User: The target is a cytoplasmic protein from Paraburkholderia lacunae: MIEDRDLALEVSNRMLKINASIDDSIIFVQQHCSVEEIERFKMAMGEVMYKVFEEALIPIYKKHPDLVPKGQRVSGIND
The starting binder is a nanobody: QVQLVESGGGLVQAGGTLKLSCAASGSISNIVRMAWYRQAPGKQRELVASIRISGSTEYADSVKGRFTISKDNAENTLYLRMNSLKPEDTAVYYCKAEKVFSVFLLSYWGQGTQVTVSS

Computed backbone of the complex, before any changes:
């Protein structure tokens, strides 16, 4: 819920980069860790990534629906 | 590519019970949330219940205490147990899965299953 569209776009891009870095870390864990460690890490980081969507990205997209990246479905907006 | 197939819908009298199932298949890793939505004729699709990968649940106020969402991780199947059904619960019920992949939140929907509650 950032009023200025250009600032909202910049913030949304920064949040997406954070989730991309978390996803890269999950990939690293999958390649190097035990099955049990992978499961725990994916579960924990899946929650973190979803909270970034829920607390930051979804509110921004509700205010500025045109900022939703092409090919992404956001519940209650373009799904 | 996630495929969702709902089952368990049907005709039931008011006060009755139904259990809906949603079988998930395909590329189902990284699913972080699953949910049931419903849509009555002429109405917007509404959230009924959701469950996150952590096990945390959310319910619409209209179904709290009557409906229970659960997931069997071994079978990759989402359930909705519906007790004390009312005519206003009549709708097509849809299963939804949300998958986080890189920078995307991807949504997948099932085809829906009809629930009809007669008085």
């Amino acid at each position: 819920m950032i009023e200025d569209r250009d600032l909202a776009l910049e913030v949304s891009n920064r949040m997406l980069k954070i989730n991309a870095s978390i996803d890269d870390s999950i990939i690293f864990v999958q390649q190097h860790c035990s099955v049990e460690e992978i499961e725990r890490f994916k579960m924990a980081m899946g929650e973190v990534m979803y909270k970034v969507f829920e607390e930051a990205l979804i509110p921004i997209y509700k205010k500025h629906p045109d900022l939703v990246p092409k090919g992404q479905r956001v519940s209650g907006i373009n799904d | 590519q996630v495929q969702l197939v709902e089952s368990g819908g049907g005709l039931v009298q008011a006060g009755g019970t139904l259990k809906l199932s949603c079988a998930a298949s395909g590329s189902i890793s990284n699913i972080v949330r699953m949910a049931w939505y419903r849509q009555a004729p002429g109405k917007q699709r509404e959230l009924v219940a959701s469950i996150r990968i952590s096990g945390s649940t959310e319910y619409a106020d209209s179904v709290k205490g009557r409906f229970t969402i659960s997931k069997d991780n071994a079978e990759n199947t989402l359930y909705l147990r519906m007790n004390s059904l009312k005519p206003e619960d009549t709708a097509v019920y849809y299963c939804k899965a949300e998958k986080v992949f890189s920078v995307f939140l991807l949504s997948y929907w099932g085809q829906g299953t009809q629930v009809t509650v007669s008085s």
Where do they meet?

Expert: Numbering each chain sequentially, the nanobody's CDR1 and CDR2 sit against the target helix bearing Met43, Glu47 and Tyr50. CDR3 reaches the target's Leu16, Phe53 and a loop from Gln72 to Asp79. All structures and binding effects here are computed and would need experimental confirmation. Each substitution is made in the nanobody and compared with the reference, the best design so far.

User: Is the Ser54Leu variant worse at binding than the starting design?

Expert: No, it is predicted to be better, and becomes the reference. In CDR2, serine hydrogen-bonds to the target's Glu47, whereas leucine packs against both Glu47 and Met43. Covering that greasy methionine probably outweighs the lost bond.

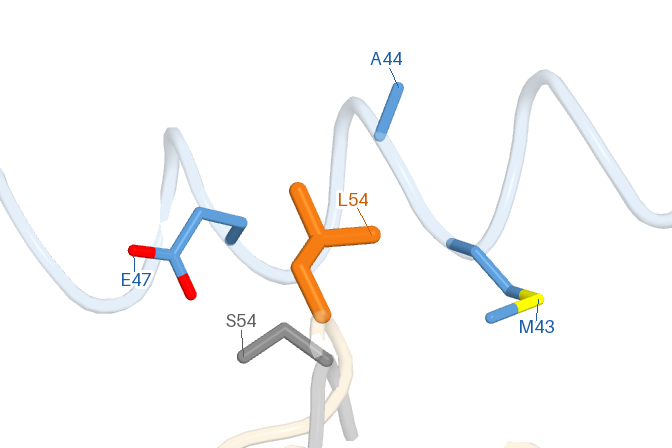
Ser54Leu beside target Met43, Ala44 and Glu47, with the old side chain gray, the new one orange and target residues blue. Only one of the repeated predictions is pictured each time, with dashes for its possible hydrogen bonds; the text counts only contacts that most of the models share.

User: Should I expect Phe104Ile to boost binding?

Expert: No, expect a steep decline, with no reliable complex predicted. This CDR3 phenylalanine rests on the target's Gln72, and a shorter, branched side chain may be unable to replace its flat face.

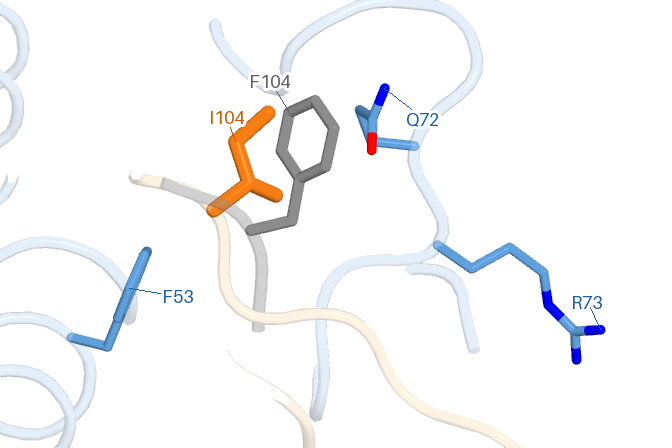
Phe104Ile near target Phe53, Gln72 and Arg73.

User: Say whether Arg52Gly raises binding.

Expert: It doesn't; it lowers predicted binding sharply, leaving the placement uncertain. The arginine forms salt bridges with target Glu47 and Glu54 and packs against Tyr50 and the like-charged Lys51. Glycine removes the side chain and may also loosen CDR2, so the cause is ambiguous.

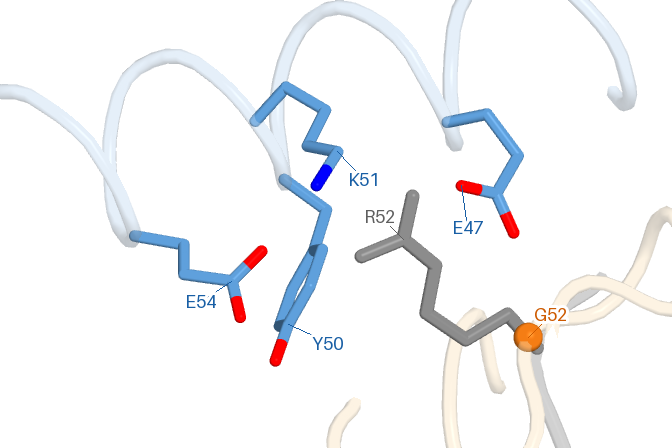
Arg52Gly near target Glu47, Tyr50, Lys51 and Glu54.

User: Would Val103Ser be a stronger or a weaker candidate?

Expert: Weaker, the predictions suggest. This CDR3 valine touches target Leu16 and Ala20, while serine touches Asn19 and Ala20. Losing the hydrophobic contact with Leu16 is the likely cost.

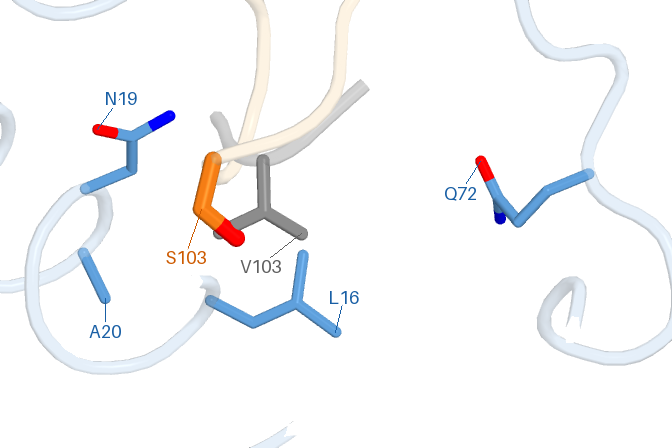
Val103Ser near target Leu16, Asn19, Ala20 and Gln72.

User: Is Arg52Ser + Leu106Ile worse than the reference?

Expert: Yes, it is predicted to be worse. Ser52 only grazes target Glu47, which now pairs with the binder's Arg33. In CDR3, position 106 loses its faint touch on target Arg73 and Ser75, and the binder's Lys96 and Glu98 lose hydrogen bonds to Ser75. Neither substitution can be blamed alone.

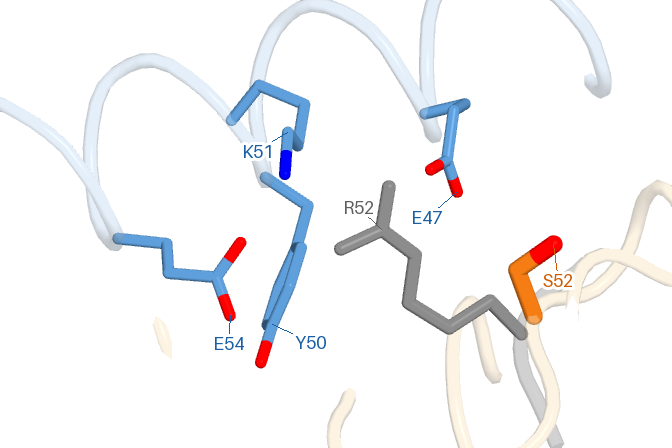
Arg52Ser near target Glu47, Tyr50, Lys51 and Glu54.

User: Should I expect Leu106Tyr to boost binding?

Expert: No, expect a decline. Tyrosine finds no lasting contact, and the neighbouring Leu105 loses its backbone hydrogen bond and packing with target Ser75. Despite new polar contacts elsewhere, the ring may unsettle this stretch of CDR3.

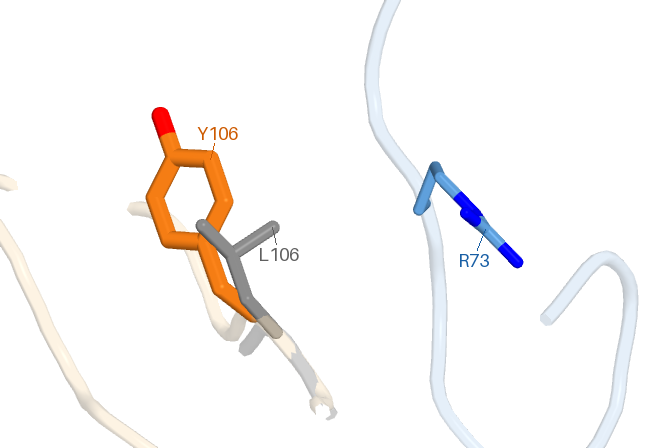
Leu106Tyr near target Arg73.

User: Say whether Val32Leu raises binding.

Expert: It doesn't; predicted binding falls greatly, and no dependable arrangement emerges. This CDR1 valine sits against target Gly46 and Tyr50. Glycine lets a partner approach the helix closely, so the longer leucine probably does not fit.

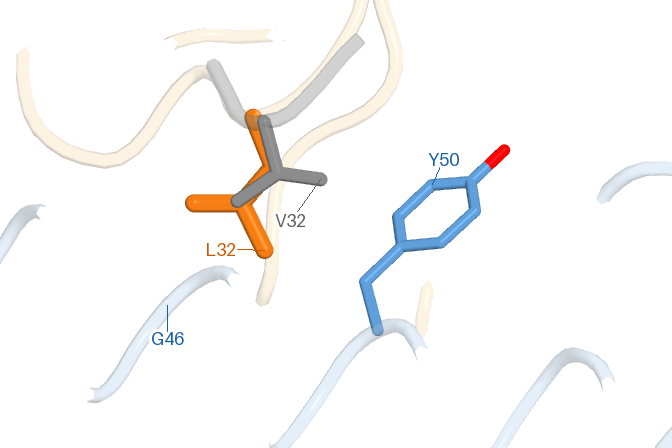
Val32Leu near target Gly46 and Tyr50.

User: Would Leu105Pro be a stronger or a weaker candidate?

Expert: Much weaker, it seems, with no convincing complex predicted. Leu105 packs against target Tyr50, Phe53 and Ser75, and its backbone hydrogen-bonds to that of Ser75. Proline shortens the hydrophobic reach and lacks a backbone NH, so it could disrupt both roles.

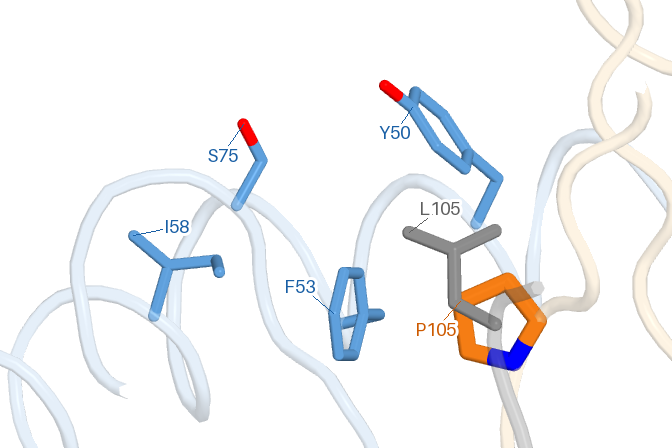
Leu105Pro near target Tyr50, Phe53, Ile58 and Ser75.

User: Is Leu105Gln worse than the reference?

Expert: Yes, far worse in the prediction, again without a trustworthy placement. Glutamine retains the backbone NH, which suggests that the target's aromatic patch needs the nonpolar side chain itself.

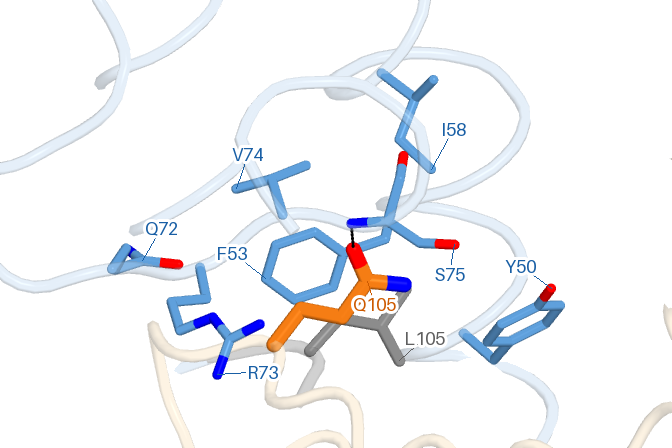
Leu105Gln near target Tyr50, Phe53, Ile58 and Ser75.

User: Should I expect Ser107Arg to boost binding?

Expert: No, expect a decline. This CDR3 serine hydrogen-bonds to target Asp79. Arginine forms no salt bridge there and merely packs on Ser75, while the binder's Lys96 and Leu105 lose their hydrogen bonds to Ser75. Its bulk may crowd the loop.

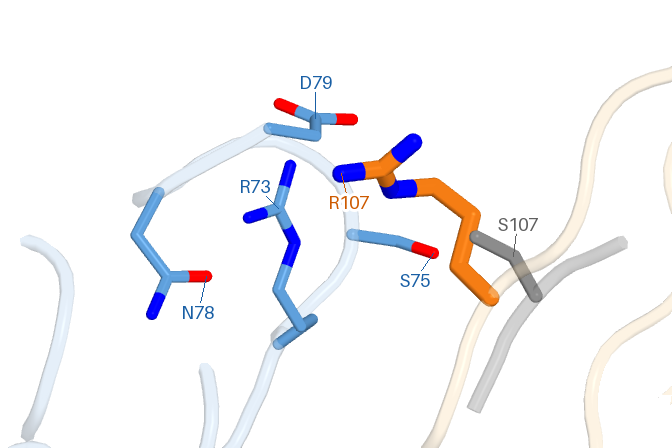
Ser107Arg near target Arg73, Ser75, Asn78 and Asp79.

User: Say whether Ser102Asp + Ser107Arg raises binding.

Expert: It doesn't; the predicted drop is large, and the complex is uncertain. Ser102, in CDR3, brushes target Asp23 and Met49. Since Ser107Arg alone costs less, the aspartate appears to add harm, perhaps by repelling Asp23.

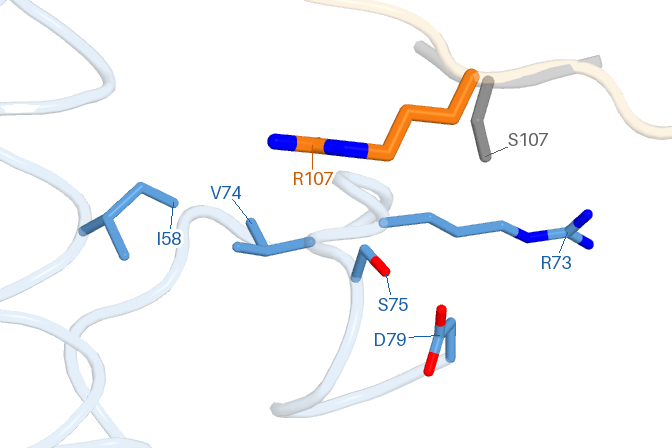
Ser107Arg, from the paired substitution, near target Arg73, Val74, Ser75 and Asp79.

User: Would Leu54Phe be a stronger or a weaker candidate?

Expert: Weaker, by the predictions. The ring keeps target Met43 and Glu47 and adds Ala44, but the binder's Ile53 loses contact with Glu47. The extra bulk may displace its neighbour.

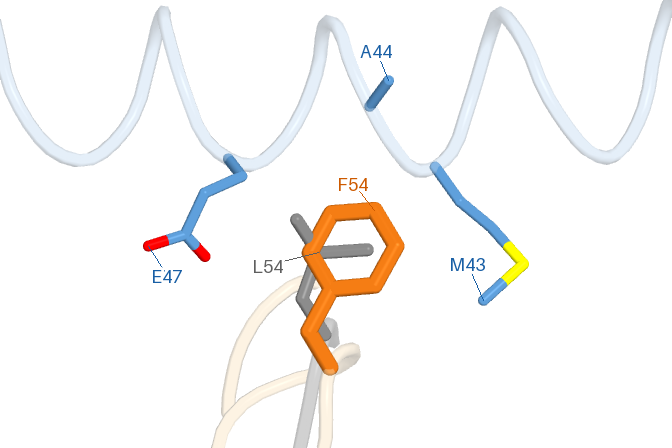
Leu54Phe near target Met43, Ala44 and Glu47.

User: Is Arg52Ser + Ser102Pro worse than the reference?

Expert: No, it is predicted to be better, and becomes the reference. Pro102 packs on target Asn19 and Asp23 and makes a backbone hydrogen bond to Asn19, while the binder's Val100 gains target Gly46 and Phe53. The binder's Arg33 again takes over Glu47, so Arg52's salt bridges are dispensable here. Proline may brace CDR3, though neither substitution is tested alone.

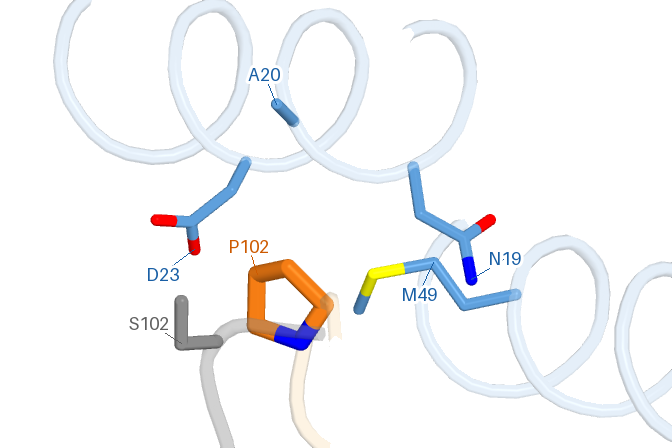
Ser102Pro near target Asn19, Ala20, Asp23 and Met49.

User: Should I expect Leu54Ile + Phe101Leu to boost binding?

Expert: No, expect a decline. Ile54 keeps target Glu47 but loses Met43. In CDR3, Phe101 skims target Asn19 and Phe53, whereas leucine skims only Phe53, and Pro102 loses its bond to Asn19. Either substitution could be responsible.

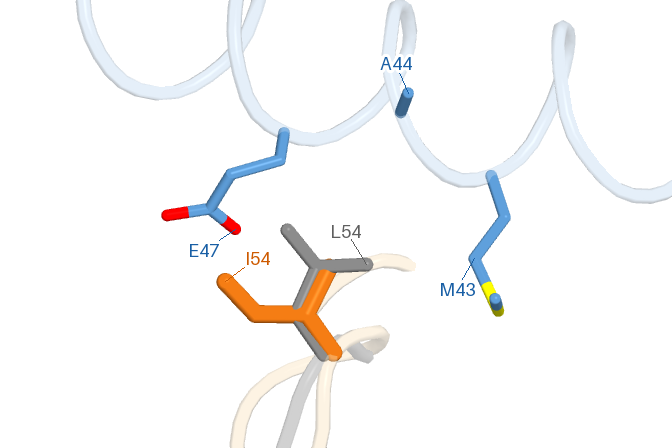
Leu54Ile near target Met43, Ala44 and Glu47.

User: Say whether Phe101Thr raises binding.

Expert: It doesn't; it lowers predicted binding. Threonine touches target Met49 and Phe53 only lightly, and phenylalanine's contacts are just as faint, so the interface does not explain the drop.

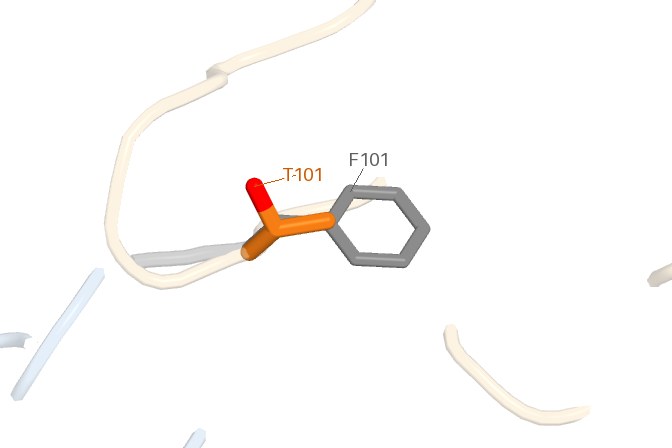
Phe101Thr, with no target residue close enough to be drawn.

User: Would Val103Thr be a stronger or a weaker candidate?

Expert: Stronger, the predictions suggest, and it becomes the reference. Threonine keeps valine's branched shape and its packing on target Leu16, and adds a hydrogen bond to Gln72. Serine also has a hydroxyl but loses Leu16, so the methyl group probably matters.

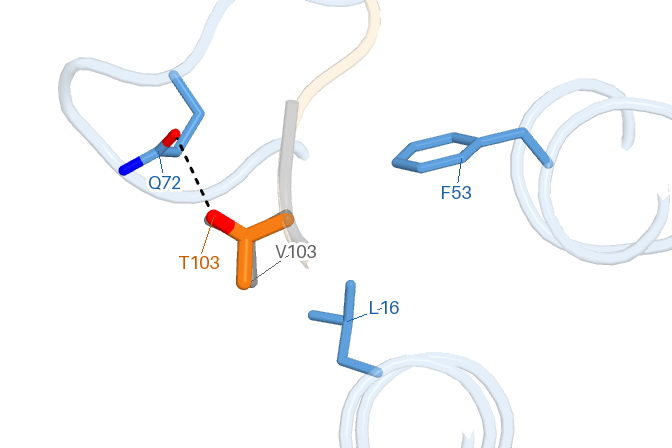
Val103Thr near target Leu16, Phe53 and Gln72.

User: Is Leu105Arg worse than the reference?

Expert: Yes, it is predicted to be far worse. Arginine keeps the backbone bonds to target Arg73 and Ser75 and gains a salt bridge with Glu54, but gives up Phe53 and Val74. New polar contacts apparently cannot replace that hydrophobic packing.

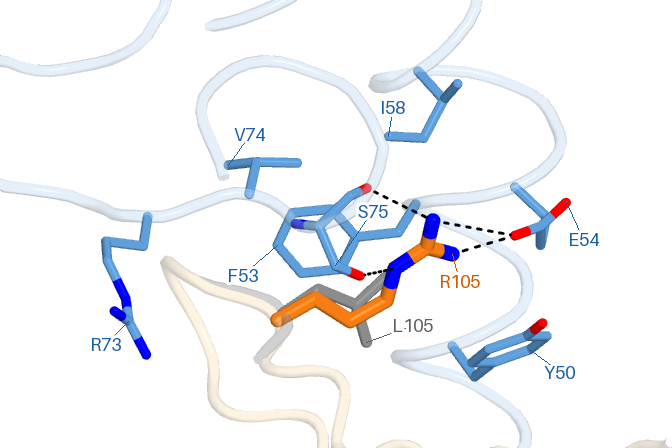
Leu105Arg near target Tyr50, Phe53, Glu54, Val74 and Ser75.

User: Should I expect Pro102Trp to boost binding?

Expert: No, expect a large decline. Tryptophan packs on target Ala20 and Asp23 but loses Asn19, and the binder's Thr103 loses its bond to Gln72. The large ring probably shifts the CDR3 tip.

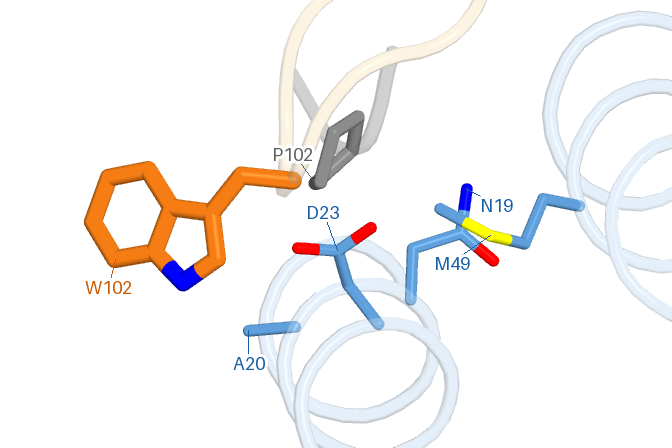
Pro102Trp near target Asn19, Ala20, Asp23 and Met49.

User: Say whether Leu54Ser + Ser107Gln raises binding.

Expert: It doesn't; predicted binding drops sharply. Ser54 hydrogen-bonds to target Glu47 but abandons Met43, and Gln107 trades the Asp79 bond for packing on Ser75. Both changes plausibly hurt, though their shares are unknown.

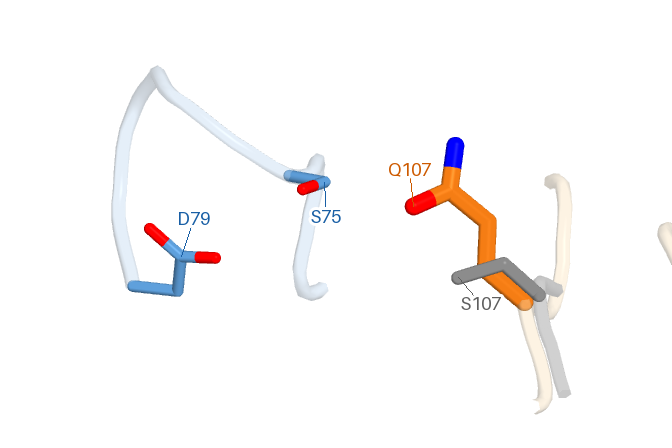
Ser107Gln near target Ser75 and Asp79.

User: Which design is best overall?

Expert: The one carrying Arg52Ser + Ser54Leu + Ser102Pro + Val103Thr, which has a confidently modelled interface and is predicted to bind far better than the start: QVQLVESGGGLVQAGGTLKLSCAASGSISNIVRMAWYRQAPGKQRELVASISILGSTEYADSVKGRFTISKDNAENTLYLRMNSLKPEDTAVYYCKAEKVFPTFLLSYWGQGTQVTVSS

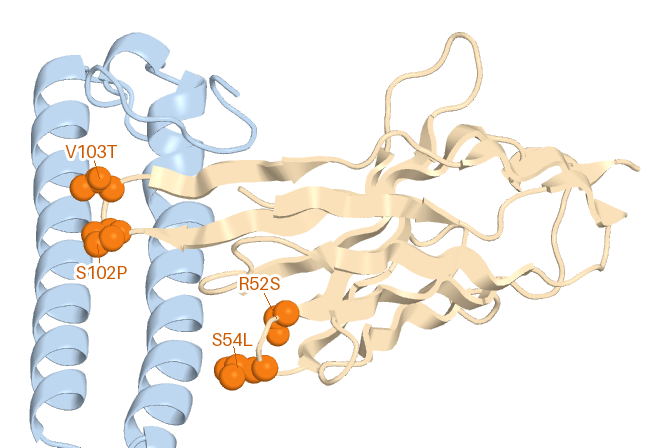
The final complex, with the target pale blue, the binder pale orange and side chains that differ from the start as orange spheres.

User: What does this target want from a binder?

Expert: The predictions favor closely fitted nonpolar side chains along the target's central helix: leucine at binder position 105 against Tyr50 and Phe53, compact valine at 32 against Gly46, and leucine at 54 over Met43. Arg33 can supply the charge for target Glu47.

In CDR3, they favor proline at 102 beside target Asn19, as tested together with Ser52, and threonine at 103 to reach both Leu16 and Gln72. They also favor keeping Phe101, Phe104, Leu106, the backbone pairing of Leu105 with the target loop, and a small serine at 107 for Asp79.

They disfavor polar residues or proline at 105, glycine at 52, aspartate at 102, and extra bulk at 32, 54, 102, 106 or 107. Added polar contacts seem most useful where the hydrophobic packing survives.